Designing a minibinder against a Limnospira tetratricopeptide repeat protein

A tryptophan sat at the centre of the chosen site on this tetratricopeptide repeat protein from an unclassified Limnospira, surrounded by greasy helical surface with charged residues at either end. All the structures and binding effects described here were computed, and none was measured at the bench.

The target, possibly one domain of a larger protein: AERLYQQCLAIETELGDRAGMAAVWGQLGDIQRNRGNWDEAERLYQQSLALRTELGDRAGMASSWGVLGDIQRNRGNWDEA

The starting binder, 80 residues long: SDEEAYDNIYAFLYSVYARALASAASDEVKAEYTKLFKPLIKAFDRVVELGDNVTPEALQAFGDAFDVFDKEVHEQRAKQ

The two are predicted to dock like this:
Amino acid sequence: AERLYQQCLAIETELGDRAGMAAVWGQLGDIQRNRGNWDEAERLYQQSLALRTELGDRAGMASSWGVLGDIQRNRGNWDEA
Amino acid sequence: SDEEAYDNIYAFLYSVYARALASAASDEVKAEYTKLFKPLIKAFDRVVELGDNVTPEALQAFGDAFDVFDKEVHEQRAKQ
């Protein structure tokens, strides 16, 4: 139970950090767009999109680990709805 | 503004570092995170310093340094 919860927490933290990095690429893209560097802005936005796509594929795994952790955390106590 | 975006990115990078240090199981792990964070910050400093002259290579070096740091943190947390 503790190991599954720790695995879920680690995955969720990693996903949050990588989601933040996708936002970083978008912000750097915005800077290049404002400078008129359209090709570089596009490359940075594509990098942001690629990372968001990767995160979408991994969200299912984090959800499964979270559900298992919730079950073990609440075992023997079902007053949680 | 560009400055606001850079400040937001620095804030993000230092928040990632602070969370990694808070979760570290030992001083040895903290030292490893610091060892990897230094080149990450230097890579972003270079992106900021280059300004209008930023290159795909500098942006890639920044991204690579983040991936190295992020991978180490993930691997250490998985051991705990």

The binder's first and third helices lay across the target's hydrophobic patch of M21, V24, W25, L28 and I31. Target R35 marked one end of the site, and E14, D17 and R18 the other. In each round, a script made one or two substitutions in the incumbent, the best design so far.

Round 1. With V47K engineered into the binder's second helix, the target was predicted to find it a looser partner. Neither valine nor lysine made steady contact with the target, yet binder Y6 lost its hydrogen bond to target R35, and binder D52 stopped packing against that arginine. The lysine may have unsettled the binder's own packing. Valine stayed.

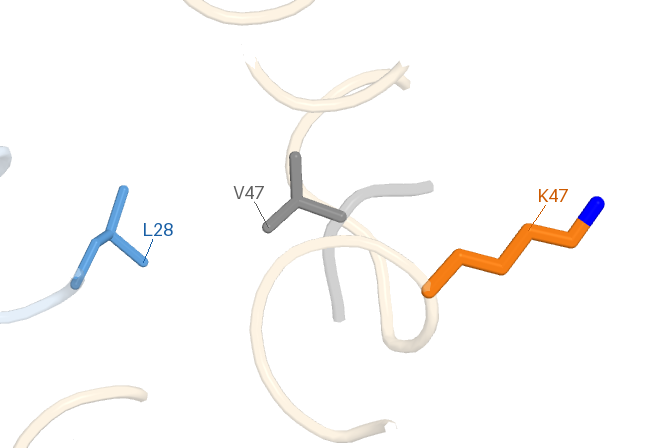
V47K near target L28, with the old side chain in gray, the new one in orange and the target's residues in blue. These views use one predicted model apiece and draw its polar contacts as dashes; the discussion ignores those that don't recur across predictions.

Round 2. L59F, in the third helix, was predicted to enhance affinity relative to the incumbent. Leucine had rested on target E40 and L44; phenylalanine kept both and also reached W25, L28 and Q32. Binder F44 gained contact with target L28, although binder D52 no longer packed on target R35. The broad ring probably filled space that leucine had left open, and it was carried forward.

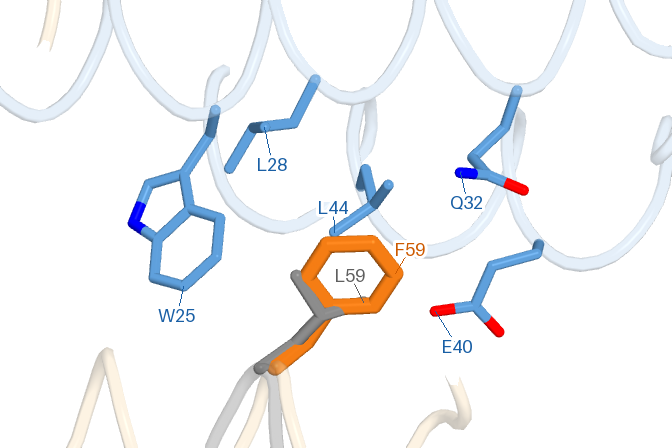
L59F with target W25, L28, Q32, E40 and L44.

Round 3. The modelled complex bearing V54E was likely looser than the incumbent's. This loop valine had only brushed target Q32 and R35, while glutamate settled against N37. A negative charge may have been unwelcome so near target E40. The substitution was dropped.

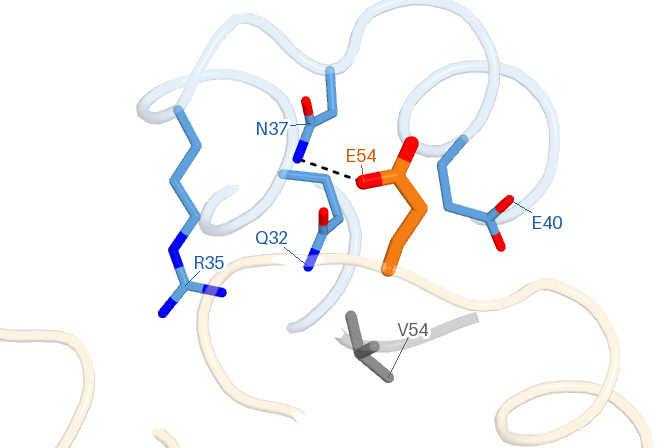
V54E with target Q32, R35, N37 and E40.

Round 4. Per the model, F62V probably lowered affinity. From the third helix, phenylalanine had spanned target M21, V24, W25 and L28, but valine reached only W25. The shorter side chain apparently left the middle of the hydrophobic patch poorly covered, so F62 remained.

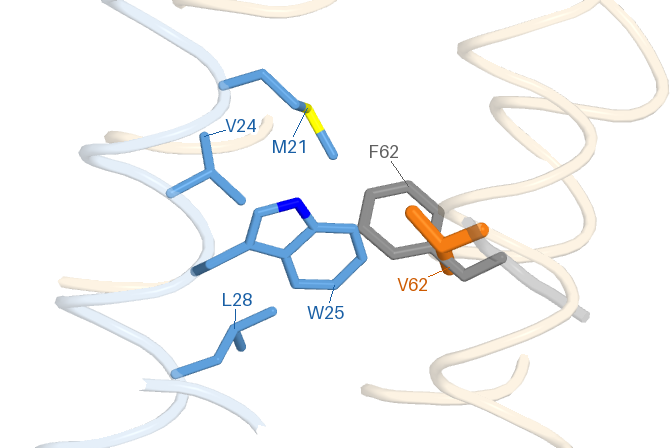
F62V with target M21, V24, W25 and L28.

Round 5. Judged against the incumbent, the V54P variant's predicted hold on the target was neither firmer nor looser. Proline packed on target Q32 and E40, where the loop valine had made only glancing contacts, and binder D70 leaned onto target R18. The added contact brought no clear gain, but tolerance of an uncharged residue fitted the charge explanation for V54E. Valine was retained.

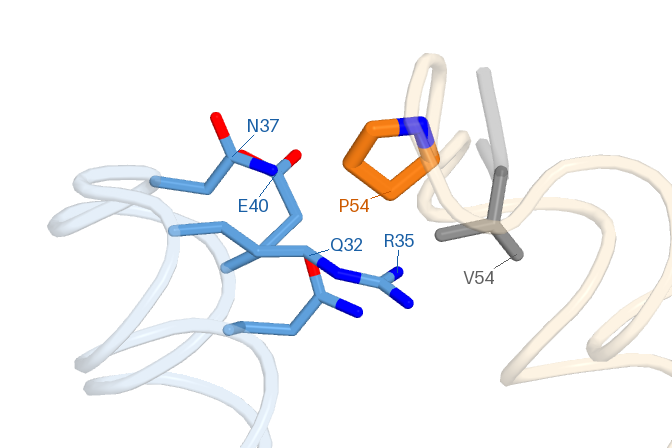
V54P with target Q32, R35, N37 and E40.

Round 6. Given F59M, the binder was expected to be a looser partner for the target. Methionine kept target L28 and L44 but gave up W25, Q32 and E40. Leucine and methionine had now both fared worse than phenylalanine at this third-helix position, suggesting that the ring's size and shape mattered beyond greasiness alone. F59 stayed.

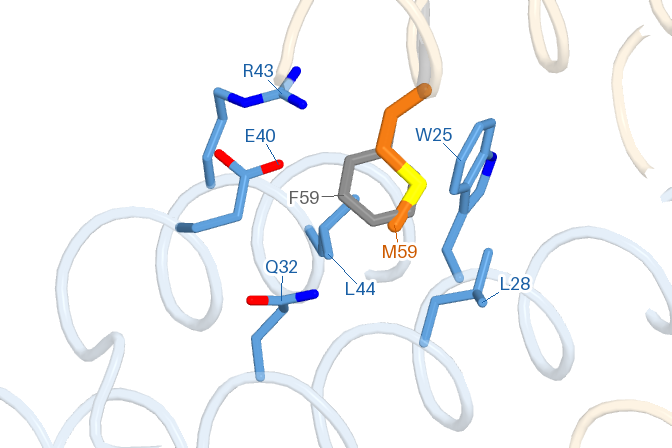
F59M with target W25, L28, Q32, E40, R43 and L44.

Round 7. Q80I, at the binder's C-terminus, was predicted to preserve the incumbent's affinity. Glutamine had no lasting contact with the target, and isoleucine merely grazed target Q6, while binder R77 picked up target A10. The tail was probably too peripheral to contribute much, and the substitution was not kept.

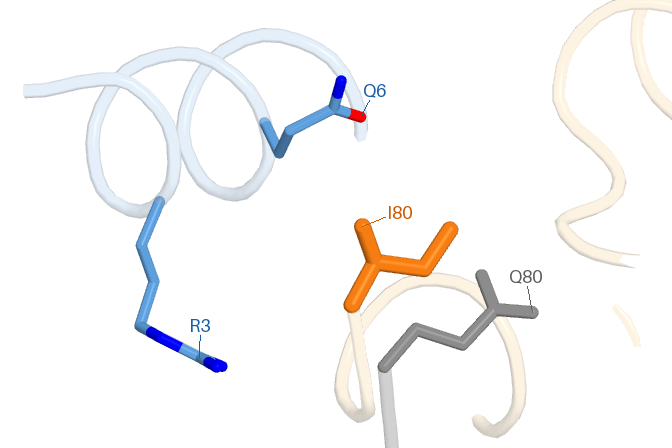
Q80I with target R3 and Q6.

Round 8. The computed complex carrying V16I, in the first helix, was likely no different in strength from the incumbent's. Both side chains lay against target D17, so the extra carbon evidently found no new partner. Valine remained.

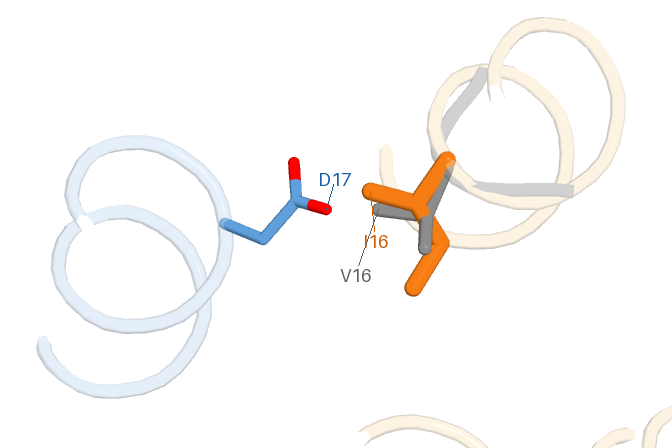
V16I beside target D17.

Round 9. According to the model, D2E and A5P together probably boosted affinity. At the start of the first helix, glutamate retained aspartate's salt bridge to target R35 and its packing on I31, and proline lay on I31 as alanine had. The unchanged partners did not explain the gain. Glutamate has a longer reach and proline often suits a helix's first turn, but neither substitution was tested alone. Both joined the incumbent.

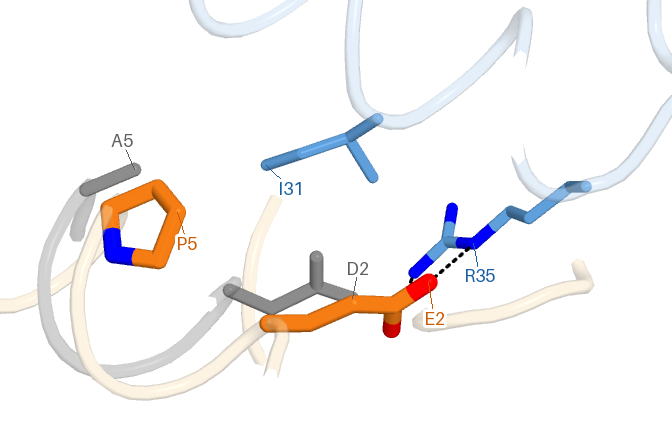
D2E and A5P with target I31 and R35.

Round 10. Next to the incumbent, the H74L variant had a modelled grip that was about the same. Late in the third helix, histidine had touched target A10 and E14 and hydrogen-bonded to the latter. Leucine kept only the packing on E14, which suggested that the bond was worth little or was offset by nonpolar contact. Histidine stayed.

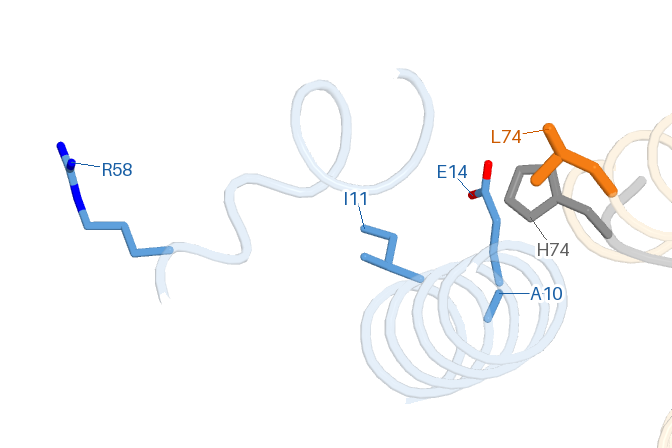
H74L with target A10, I11, E14 and R58.

Round 11. With D70M built into the third helix, the target was predicted to find the binder a tighter partner. Aspartate had formed a salt bridge with target R18, but it also sat close to the like charges of E14 and D17. Methionine only skimmed these residues, while binder R19 gained packing on target T13 and binder R77 on target A10. Relief from repulsion probably outweighed the lost salt bridge, and M70 was adopted.

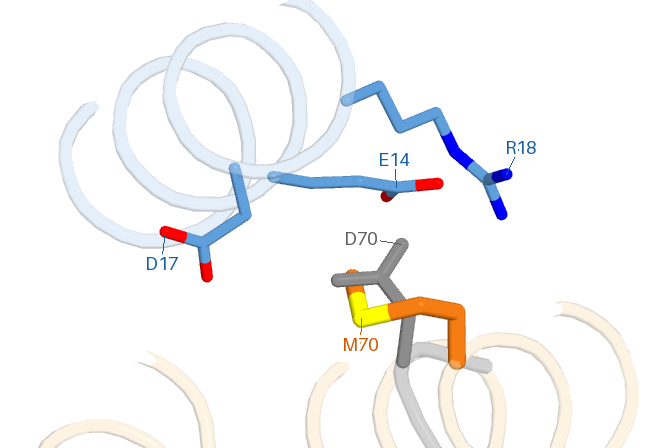
D70M with target E14, D17 and R18.

Round 12. Y6D, compared with the incumbent, was predicted to reduce affinity sharply. The first-helix tyrosine had lain on target I31 and hydrogen-bonded to R35, whereas aspartate scarcely reached I31. Binder E2 also lost both its packing on I31 and its salt bridge to R35, and binder I9 came away from target Q27. The ring seemed to anchor this end of the helix in a way that a short acid could not, even with an arginine nearby. Y6 was kept.

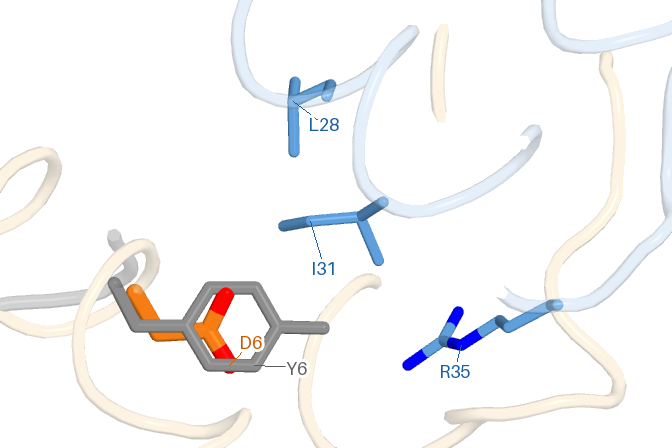
Y6D with target L28, I31 and R35.

Round 13. The predicted complex bearing F12L and F66K was likely far looser than the incumbent's. F12, in the first helix, had covered target D17, G20, M21 and V24, while F66, in the third, had rested on M21. The variant could not be placed reliably on the target, so its contacts were unknown. Shrinking one ring and swapping the other for a charge plausibly spoiled the packing around M21, though the blame could not be divided. Both phenylalanines stayed.

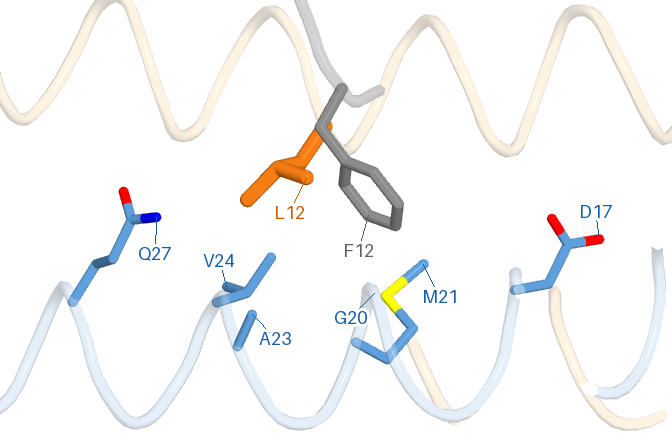
F12L with target D17, G20, M21, A23, V24 and Q27.

Round 14. Per the model, D52E probably did not alter affinity. The loop aspartate had made a salt bridge with target R35, and the longer glutamate made only fleeting contact. That bridge therefore seemed dispensable, although aspartate remained in the incumbent.

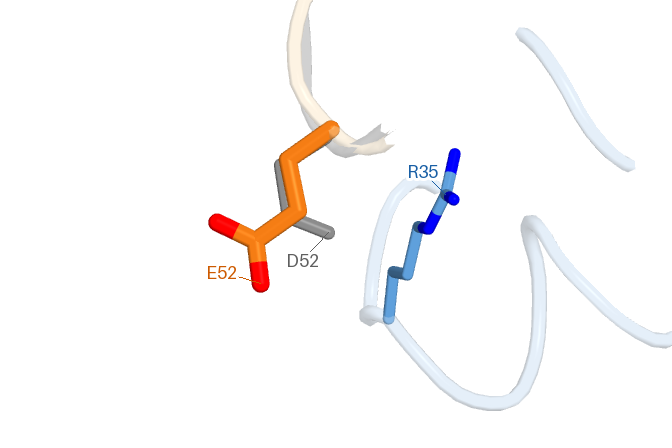
D52E beside target R35.

Round 15. Judged against the incumbent, the variant with D52N and D67N had a predicted hold that was neither firmer nor looser. In the loop, a hydrogen bond to target R35 replaced the salt bridge. In the third helix, asparagine brushed target R18 just as aspartate had, and elsewhere binder R19 lost its packing on target T13. Removing both charges appeared to have little net effect, and neither substitution was carried forward.

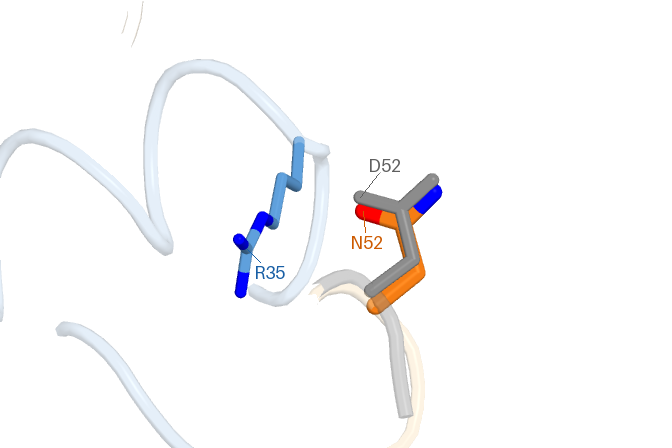
D52N beside target R35.

Round 16. Once G63A and D67S were engineered into the third helix, the binder was expected to be a much looser partner. Alanine pressed on target W25, which glycine had only grazed, and binder F59 lost its contact with that tryptophan. Serine gave up aspartate's faint contact with target R18. The new methyl group may have wedged the helix away from W25, but the paired test could not rule out a role for serine. Both were discarded.

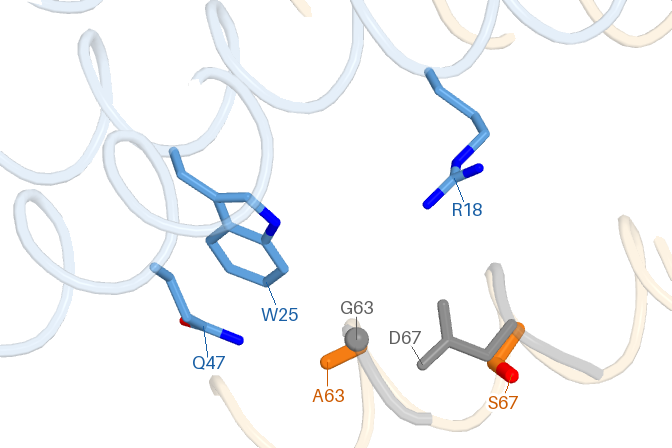
G63A and D67S with target R18, W25 and Q47.

Round 17. R19Q, in the first helix, was predicted to cut affinity far below the incumbent's. Arginine had packed on target T13 and formed a salt bridge with D17, and glutamine hardly reached either. Binder F12 lost contact with D17, while binder R77 left target A10 to form its own bridge with D17, against which binder M70 now packed. This rearrangement did not compensate, suggesting that the acid needed a positive partner from this particular position. R19 stayed.

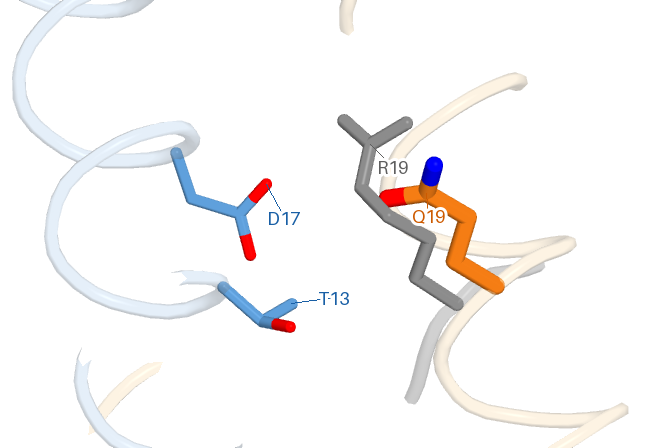
R19Q with target T13 and D17.

Round 18. The modelled complex bearing D52N alone was likely as tight as the incumbent's. Asparagine traded the loop's salt bridge for a hydrogen bond and packing against target R35. Like D52E, it suggested that this charge pair added little, and the incumbent was unchanged.

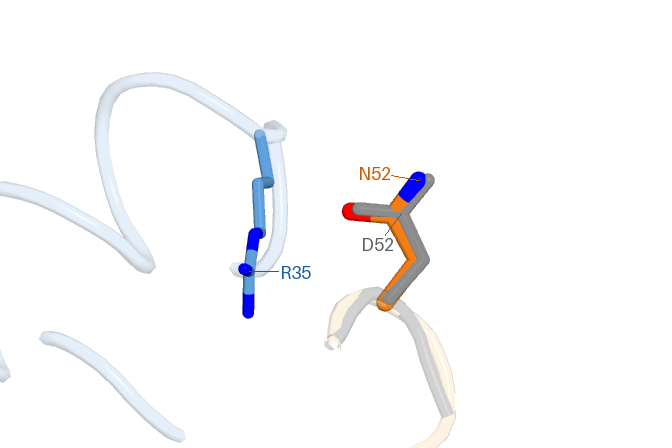
D52N with target R35.

The best design overall came from round 11 and carried D2E, A5P, L59F and D70M. It was predicted to bind far better than the starting binder, with a confidently modelled interface.

Its sequence: SEEEPYDNIYAFLYSVYARALASAASDEVKAEYTKLFKPLIKAFDRVVELGDNVTPEAFQAFGDAFDVFMKEVHEQRAKQ

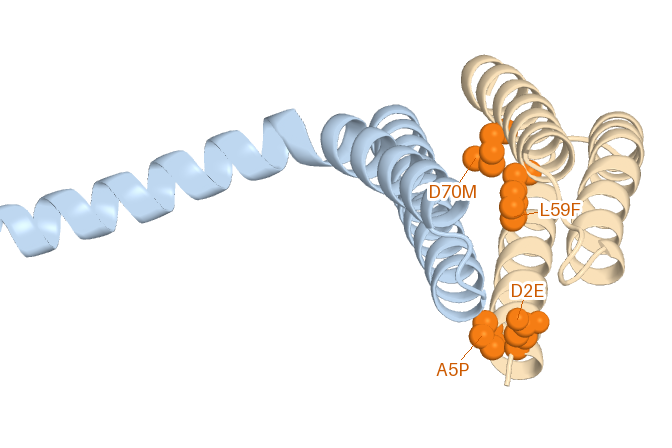
The whole final complex, with the target in pale blue, the binder in pale orange and the side chains that differ from the start as orange spheres.

For this target, the predictions favored broad aromatic coverage of the hydrophobic patch. Phenylalanines at binder positions 59 and 62 outperformed the nonaromatic replacements tried around target W25 and L28, and F12 and F66, tested only as a pair, appeared to matter around target M21. At one end, the predictions favored tyrosine at binder position 6, along with the E2 and P5 combination, against target I31 and R35. At the other, they favored arginine at binder position 19 to pair with target D17, and neutral methionine at 70.

They weighed against acids at binder positions 6, 54 and 70, lysine at 47 and, less certainly, anything larger than glycine at 63. Binder positions 16, 52, 74 and 80 tolerated the substitutions tried, with no predicted gain.